Mutating a helical minibinder against a Methanoculleus WYL domain protein

A leucine on one strand of the target met both of the binder's interface helices in the starting model, with small side chains and charged groups making up much of the remaining site. The target was a WYL domain-containing protein from Methanoculleus, possibly a single domain of it, and the binder was a 73-residue minibinder.

Target sequence: MSLNLPDTWVKAAVEHVVVQILYRTPEGEIISREVEPDAIAFKGENVASLTGYAHADRALLQCFRPEQIIGFSPTGRQFRPPSGGKWEDLRPLYNSRGLAGRDW

Starting binder sequence: HLSLAEQIPIATAIVDRLNRSGKVSKDLLIQLQLIVDELYDARDDPNATEGEIERLLSEFSEVQRQAEAEVRQ

All structures and all effects on binding were computed, not measured. Each step mutated the parent, meaning the best design up to that point.

Step 1, Asp27 to Pro with Glu38 to Ile, was predicted to bind far worse. In the parent, these acidic residues on the binder's second helix formed salt bridges with target Lys86 and Lys43, respectively. The variant had no reliable pose, so the cause can only be inferred: both charges were gone, and proline may also have disturbed the helix.

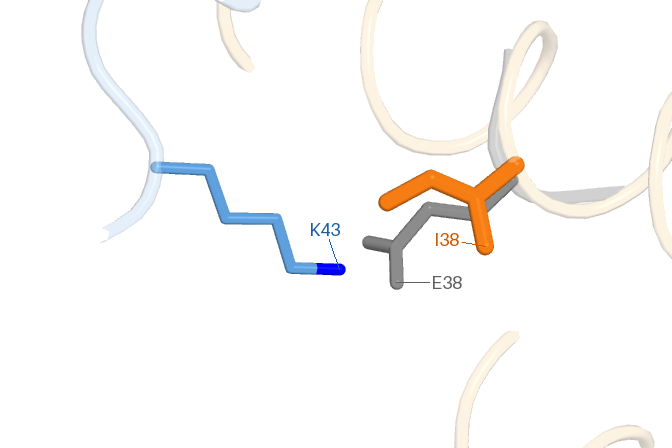
Glu38 to Ile beside target Lys43, overlaid on the parent's pose, with the old side chain in gray, the new one in orange and the target in blue. In every panel, a dashed line is a polar contact in that particular model; a bond that most other predictions lack is treated as absent in the text.

Step 2, Asn19 to Gln with Leu34 to Ile, underperformed in silico. Asn19, on the first helix, had rested against target Leu60 and Leu61 and hydrogen-bonded to the Leu61 backbone, while Leu34 had touched target Ala48. The variant's placement was uncertain, but a longer amide or a shifted branch point could have spoiled a close fit.

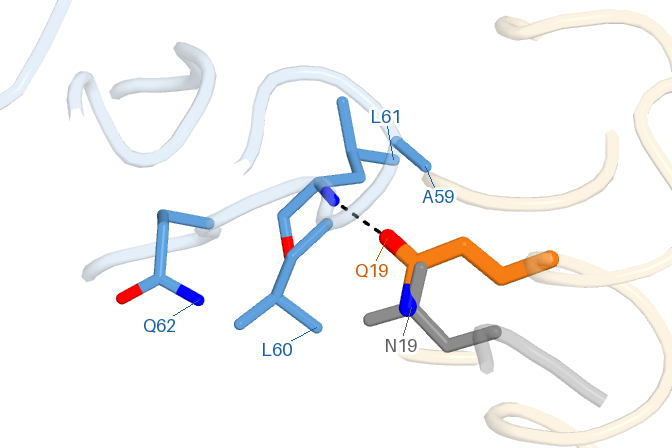
Asn19 to Gln, with target Ala59, Leu60, Leu61 and Gln62.

In step 3, Tyr40 to Phe with Asp41 to Asn was computed to be strongly unfavorable. Tyr40 had lain against target Pro26 and hydrogen-bonded to target Glu27, and Asp41 had formed a salt bridge with target Arg65. No dependable complex emerged. The mutations roughly preserved shape while removing a hydroxyl and a charge, suggesting that at least one of these polar interactions mattered.

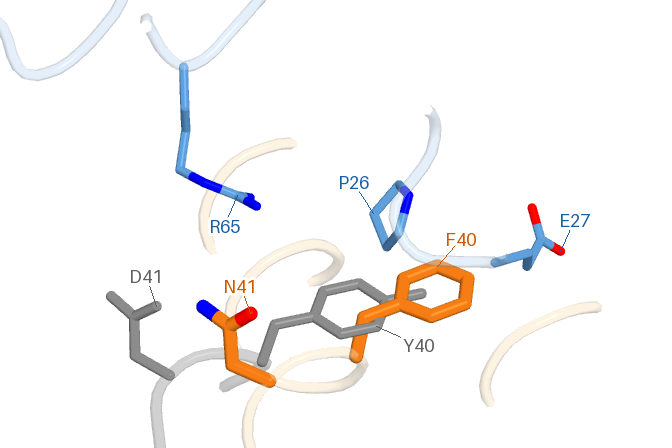
Tyr40 to Phe and Asp41 to Asn, with target Pro26, Glu27 and Arg65.

Step 4, Leu29 to Arg, was predicted to be severely damaging. Leu29 had made a hydrophobic contact with target Leu61, and this mutation alone left the binding mode unresolved. A long, charged side chain was probably a poor partner for that nonpolar surface.

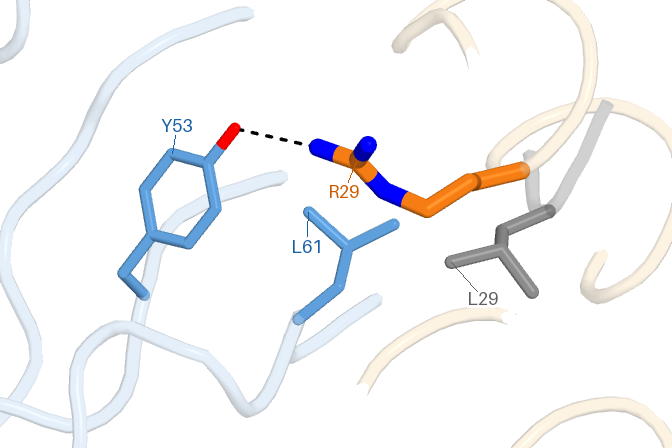
Leu29 to Arg near target Tyr53 and Leu61.

Step 5 combined Asn19 to Met with Leu29 to Gln and was expected to reduce affinity sharply. Both original residues had contacted target Leu61. The variant could not be placed reliably, perhaps because methionine lacked the amide for the backbone hydrogen bond, or because glutamine brought a polar group against the leucine.

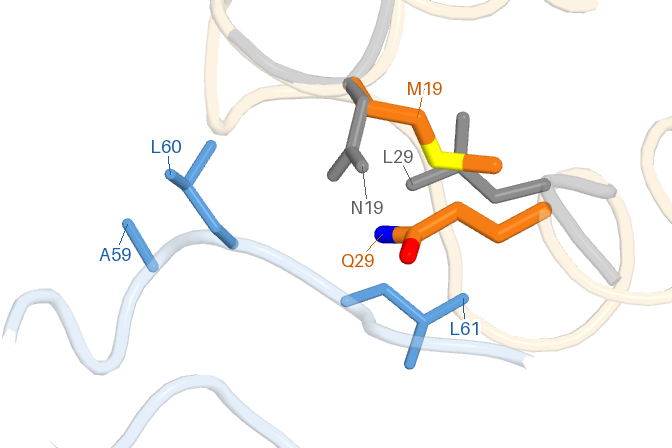
Asn19 to Met and Leu29 to Gln, overlaid on the parent's pose, with target Ala59, Leu60 and Leu61.

Step 6, Lys26 to Arg with Tyr40 to Glu, underperformed by a wide margin in silico. Lys26 had formed a salt bridge with target Asp38, hydrogen-bonded to target Tyr53 and lain along the target's Tyr53, Leu61 and Lys86. With no trustworthy pose, either mutation could have been responsible. Arginine kept the charge but added bulk, while glutamate removed the ring from target Pro26 and may have been repelled by target Glu27.

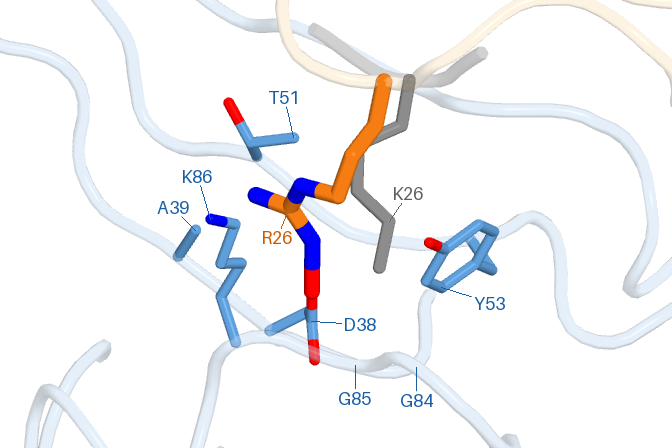
Lys26 to Arg, with target residues including Asp38, Tyr53 and Lys86.

In step 7, Lys26 to Phe was predicted to bind worse. Phenylalanine could supply neither the salt bridge to target Asp38 nor the hydrogen bond to target Tyr53, and the pose became uncertain. In this background, the ring apparently did not make up for those losses.

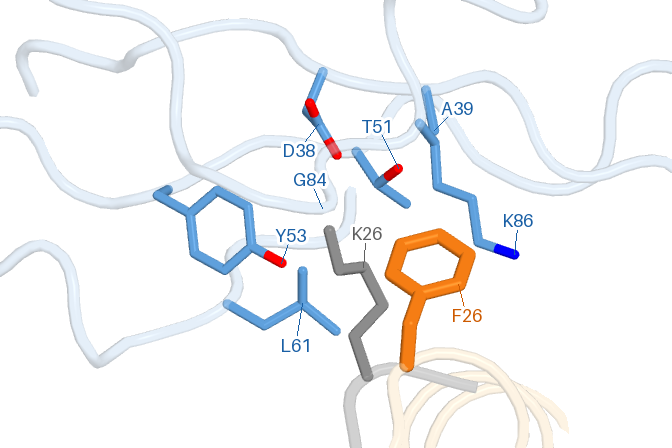
Lys26 to Phe among target Asp38, Thr51, Tyr53, Leu61 and Lys86.

Step 8, Glu38 to Asp, was computed to be favorable, and the variant replaced the starting design as parent. The binder's new Asp38 kept the salt bridge with target Lys43, so the contact itself did not explain the gain. A shorter side chain may have given up less freedom in forming the same pair.

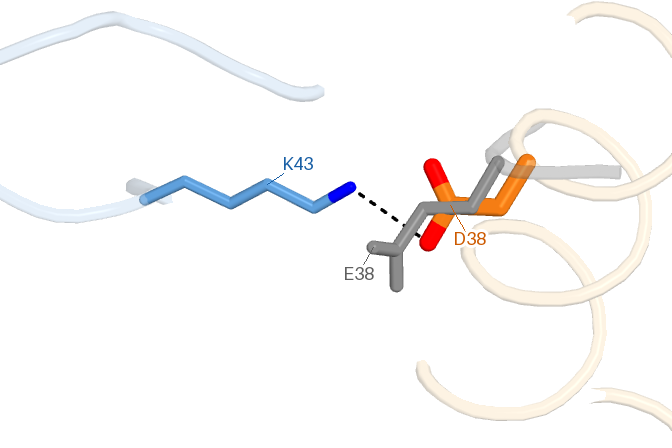
Glu38 to Asp beside target Lys43.

Step 9, Lys26 to Phe with Asp37 to Tyr, outperformed the parent in silico, and both mutations were carried forward. In that parent, Lys26 had hydrogen-bonded to target Tyr53 and the backbone of target Gly84, but no longer paired with target Asp38. Phe26 instead nestled against the target's Ala39, Thr51, Leu61 and Lys86. Asp37 had only leaned on target Arg65, whereas Tyr37 contacted the target's Pro26, Arg65 and Gln68 and hydrogen-bonded to its Gln68 and Cys63, the latter through the backbone.

Elsewhere, binder Ile30 reached target Cys63, while binder Leu34 and Asp38 lost their contacts with target Ala48 and Lys43. Since Phe26 alone had been unfavorable in step 7, its effect seemed to depend on context. Tyr37 was never tested alone and position 38 had also changed since then, so neither mutation could be credited separately.

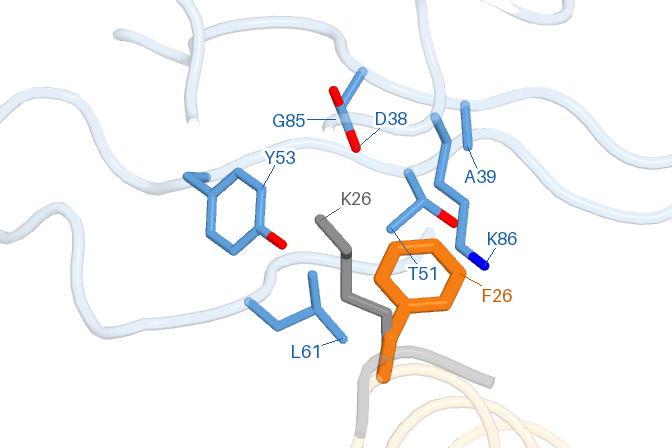
Lys26 to Phe, with target residues including Ala39, Thr51, Leu61 and Lys86.

Step 10, Arg20 to Ser with Tyr37 to Phe, was expected to enhance affinity and gave the next parent. Arg20 had rested on target Leu60, which Ser20 only grazed. Phe37 gave up the tyrosine's hydrogen bonds and settled against target Cys63 and Arg65. Binder Leu34 and Asp38 regained their partners, while Ile30 left target Cys63 and Tyr40 lost its packing against target Glu27 but kept the hydrogen bond. The hydroxyl at position 37 thus appeared dispensable, although the gain could have come from either mutation.

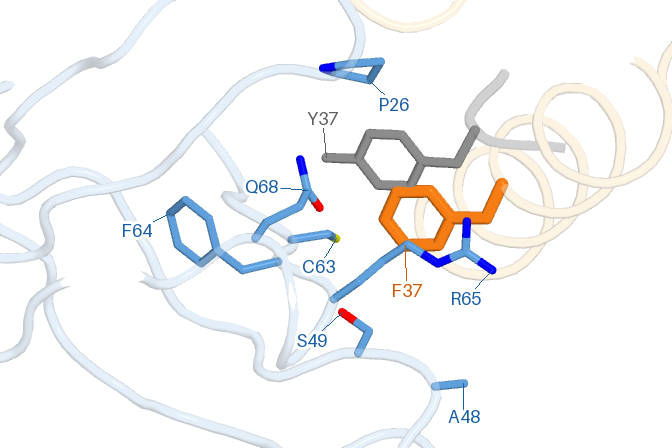
Tyr37 to Phe among target Pro26, Cys63, Arg65 and Gln68.

In step 11, Leu29 to Met was predicted to be tolerated, with essentially no change, and the parent was retained. Methionine made only light contact with target Leu61, where leucine had packed more fully. Set beside the arginine result, this suggested that nonpolar character mattered more here than exact shape.

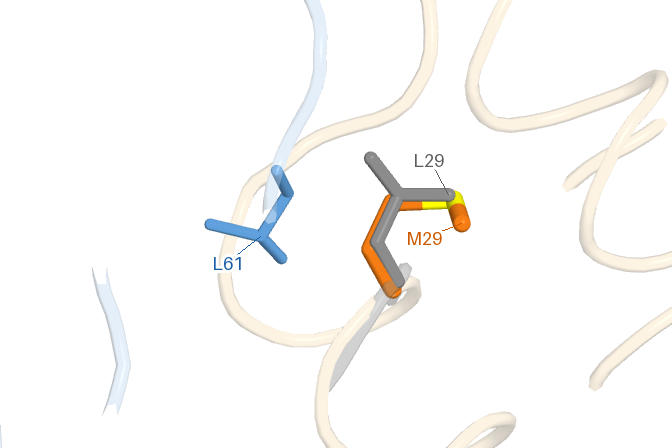
Leu29 to Met next to target Leu61.

Step 12, Phe26 to Leu with Phe37 to Leu, was computed to be highly unfavorable. Phe26 had covered the patch around target Ala39 and Thr51, and Phe37 had covered target Cys63 and Arg65. The variant found no convincing pose. Leucine is also hydrophobic, so at least one of these sites probably depended on the reach or flat face of a ring.

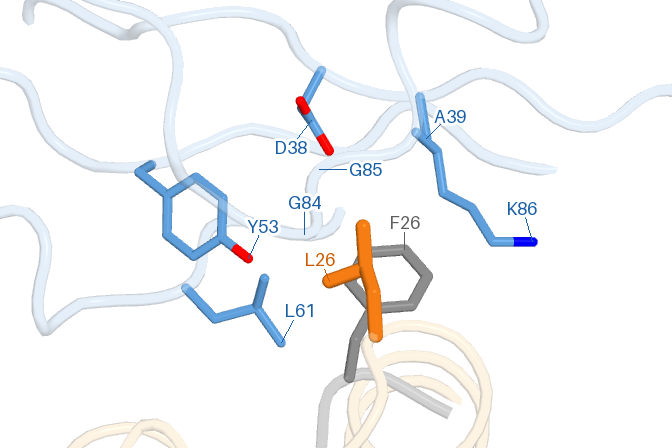
Phe26 to Leu, with target residues including Ala39, Tyr53, Leu61 and Lys86.

Step 13 paired Asn19 to Trp with Ile30 to Leu and was predicted to bind much worse. Asn19 had held the backbone of target Leu61, and Ile30 had sat against target Thr51 and Leu61. The new contacts could not be established. Tryptophan may have been too large to keep that hydrogen bond, and leucine may have fitted less well than isoleucine.

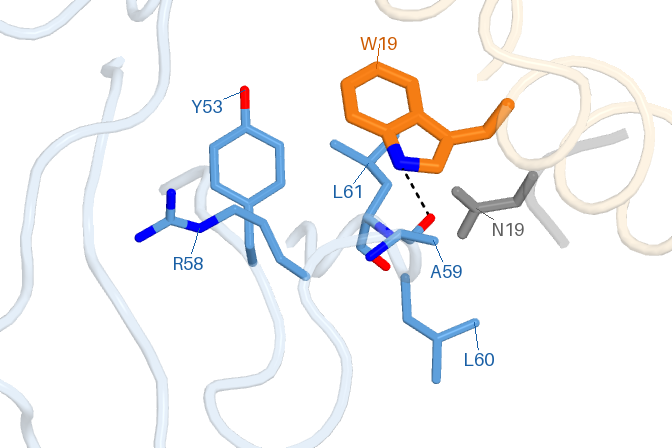
Asn19 to Trp near target Tyr53, Arg58, Ala59, Leu60 and Leu61.

Step 14, Leu29 to His with Tyr40 to Arg, was expected to reduce affinity greatly. The mutations replaced the nonpolar partner of target Leu61 and the ring lying on target Pro26, and the pose was left in doubt. Arginine could in principle have paired with target Glu27, but any such attraction was apparently insufficient.

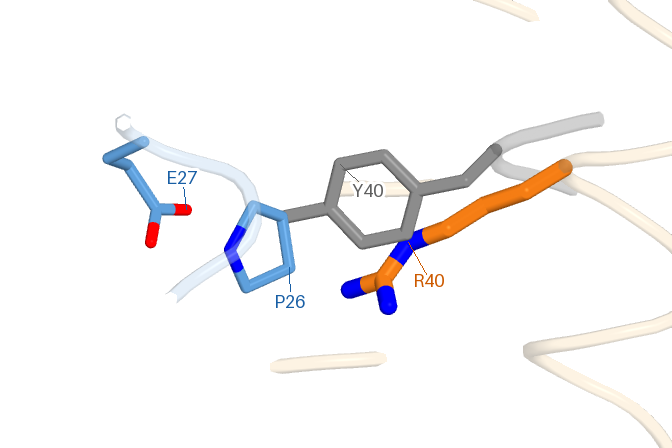
Tyr40 to Arg beside target Pro26 and Glu27.

In step 15, Asp41 to Ile was predicted to be very damaging. Isoleucine could not maintain the salt bridge with target Arg65, and no reliable complex was obtained. As a single mutation, this pointed directly to position 41, most likely through the loss of its charge.

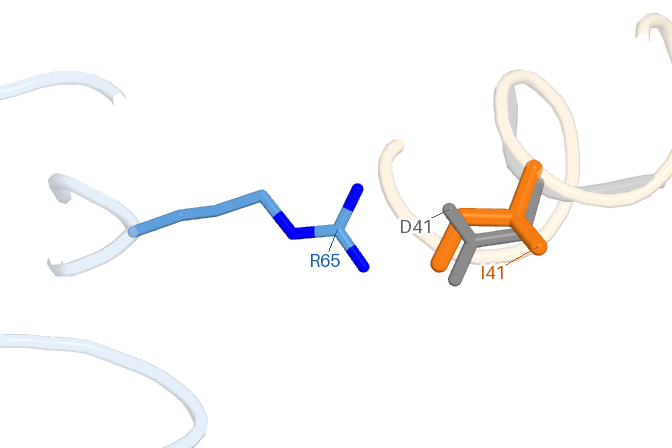
Asp41 to Ile, overlaid on the parent's pose, with target Arg65.

Step 16, Leu34 to Ala with Asp41 to Trp, underperformed heavily in silico. Alanine shortened the side chain that had reached target Ala48, and tryptophan removed the charge facing target Arg65. The binder's placement was again uncertain and the two effects could not be separated, but the result matched the other variants lacking Asp41.

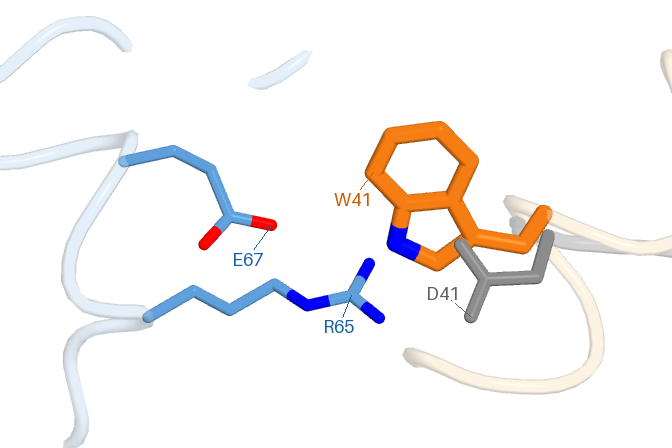
Asp41 to Trp, overlaid on the parent's pose, with target Arg65 and Glu67.

The best design overall came from step 10 and was predicted to bind far better than the starting design. Its net mutations were Arg20 to Ser, Lys26 to Phe, Asp37 to Phe and Glu38 to Asp.

Final binder sequence: HLSLAEQIPIATAIVDRLNSSGKVSFDLLIQLQLIVFDLYDARDDPNATEGEIERLLSEFSEVQRQAEAEVRQ

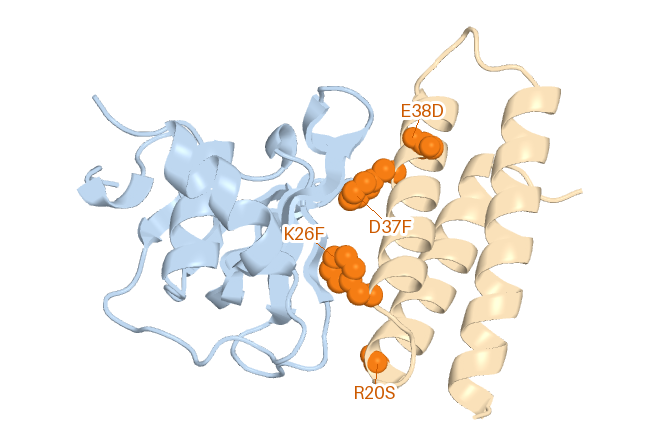
The whole final complex, with the target in pale blue, the binder in pale orange and the side chains that differ from the start as orange spheres.

The predictions favored a binder whose second helix laid nonpolar side chains across the target's strands. Phe26, Leu29 and Ile30 gathered around target Leu61, Leu34 met target Ala48, and Phe37 joined the polar Gln33 at target Cys63. Aromatic rings at binder positions 26 and 37 were favored in combination, and position 29 accepted leucine or methionine. Around this core, the favored design kept specific polar partners: Asn19 for the backbone of target Leu61, a short acid at position 38 for target Lys43, Tyr40 for target Pro26 and Glu27, and Asp41 for target Arg65.

The predictions argued most directly against arginine at binder position 29, isoleucine in place of Asp41, and Phe26 added alone to the starting design. Paired mutations also cautioned against polar residues at position 29, reducing both rings to leucine, and replacing Asn19, Asp27, Ile30, Leu34 or Tyr40, although the individual cost of each remained unresolved.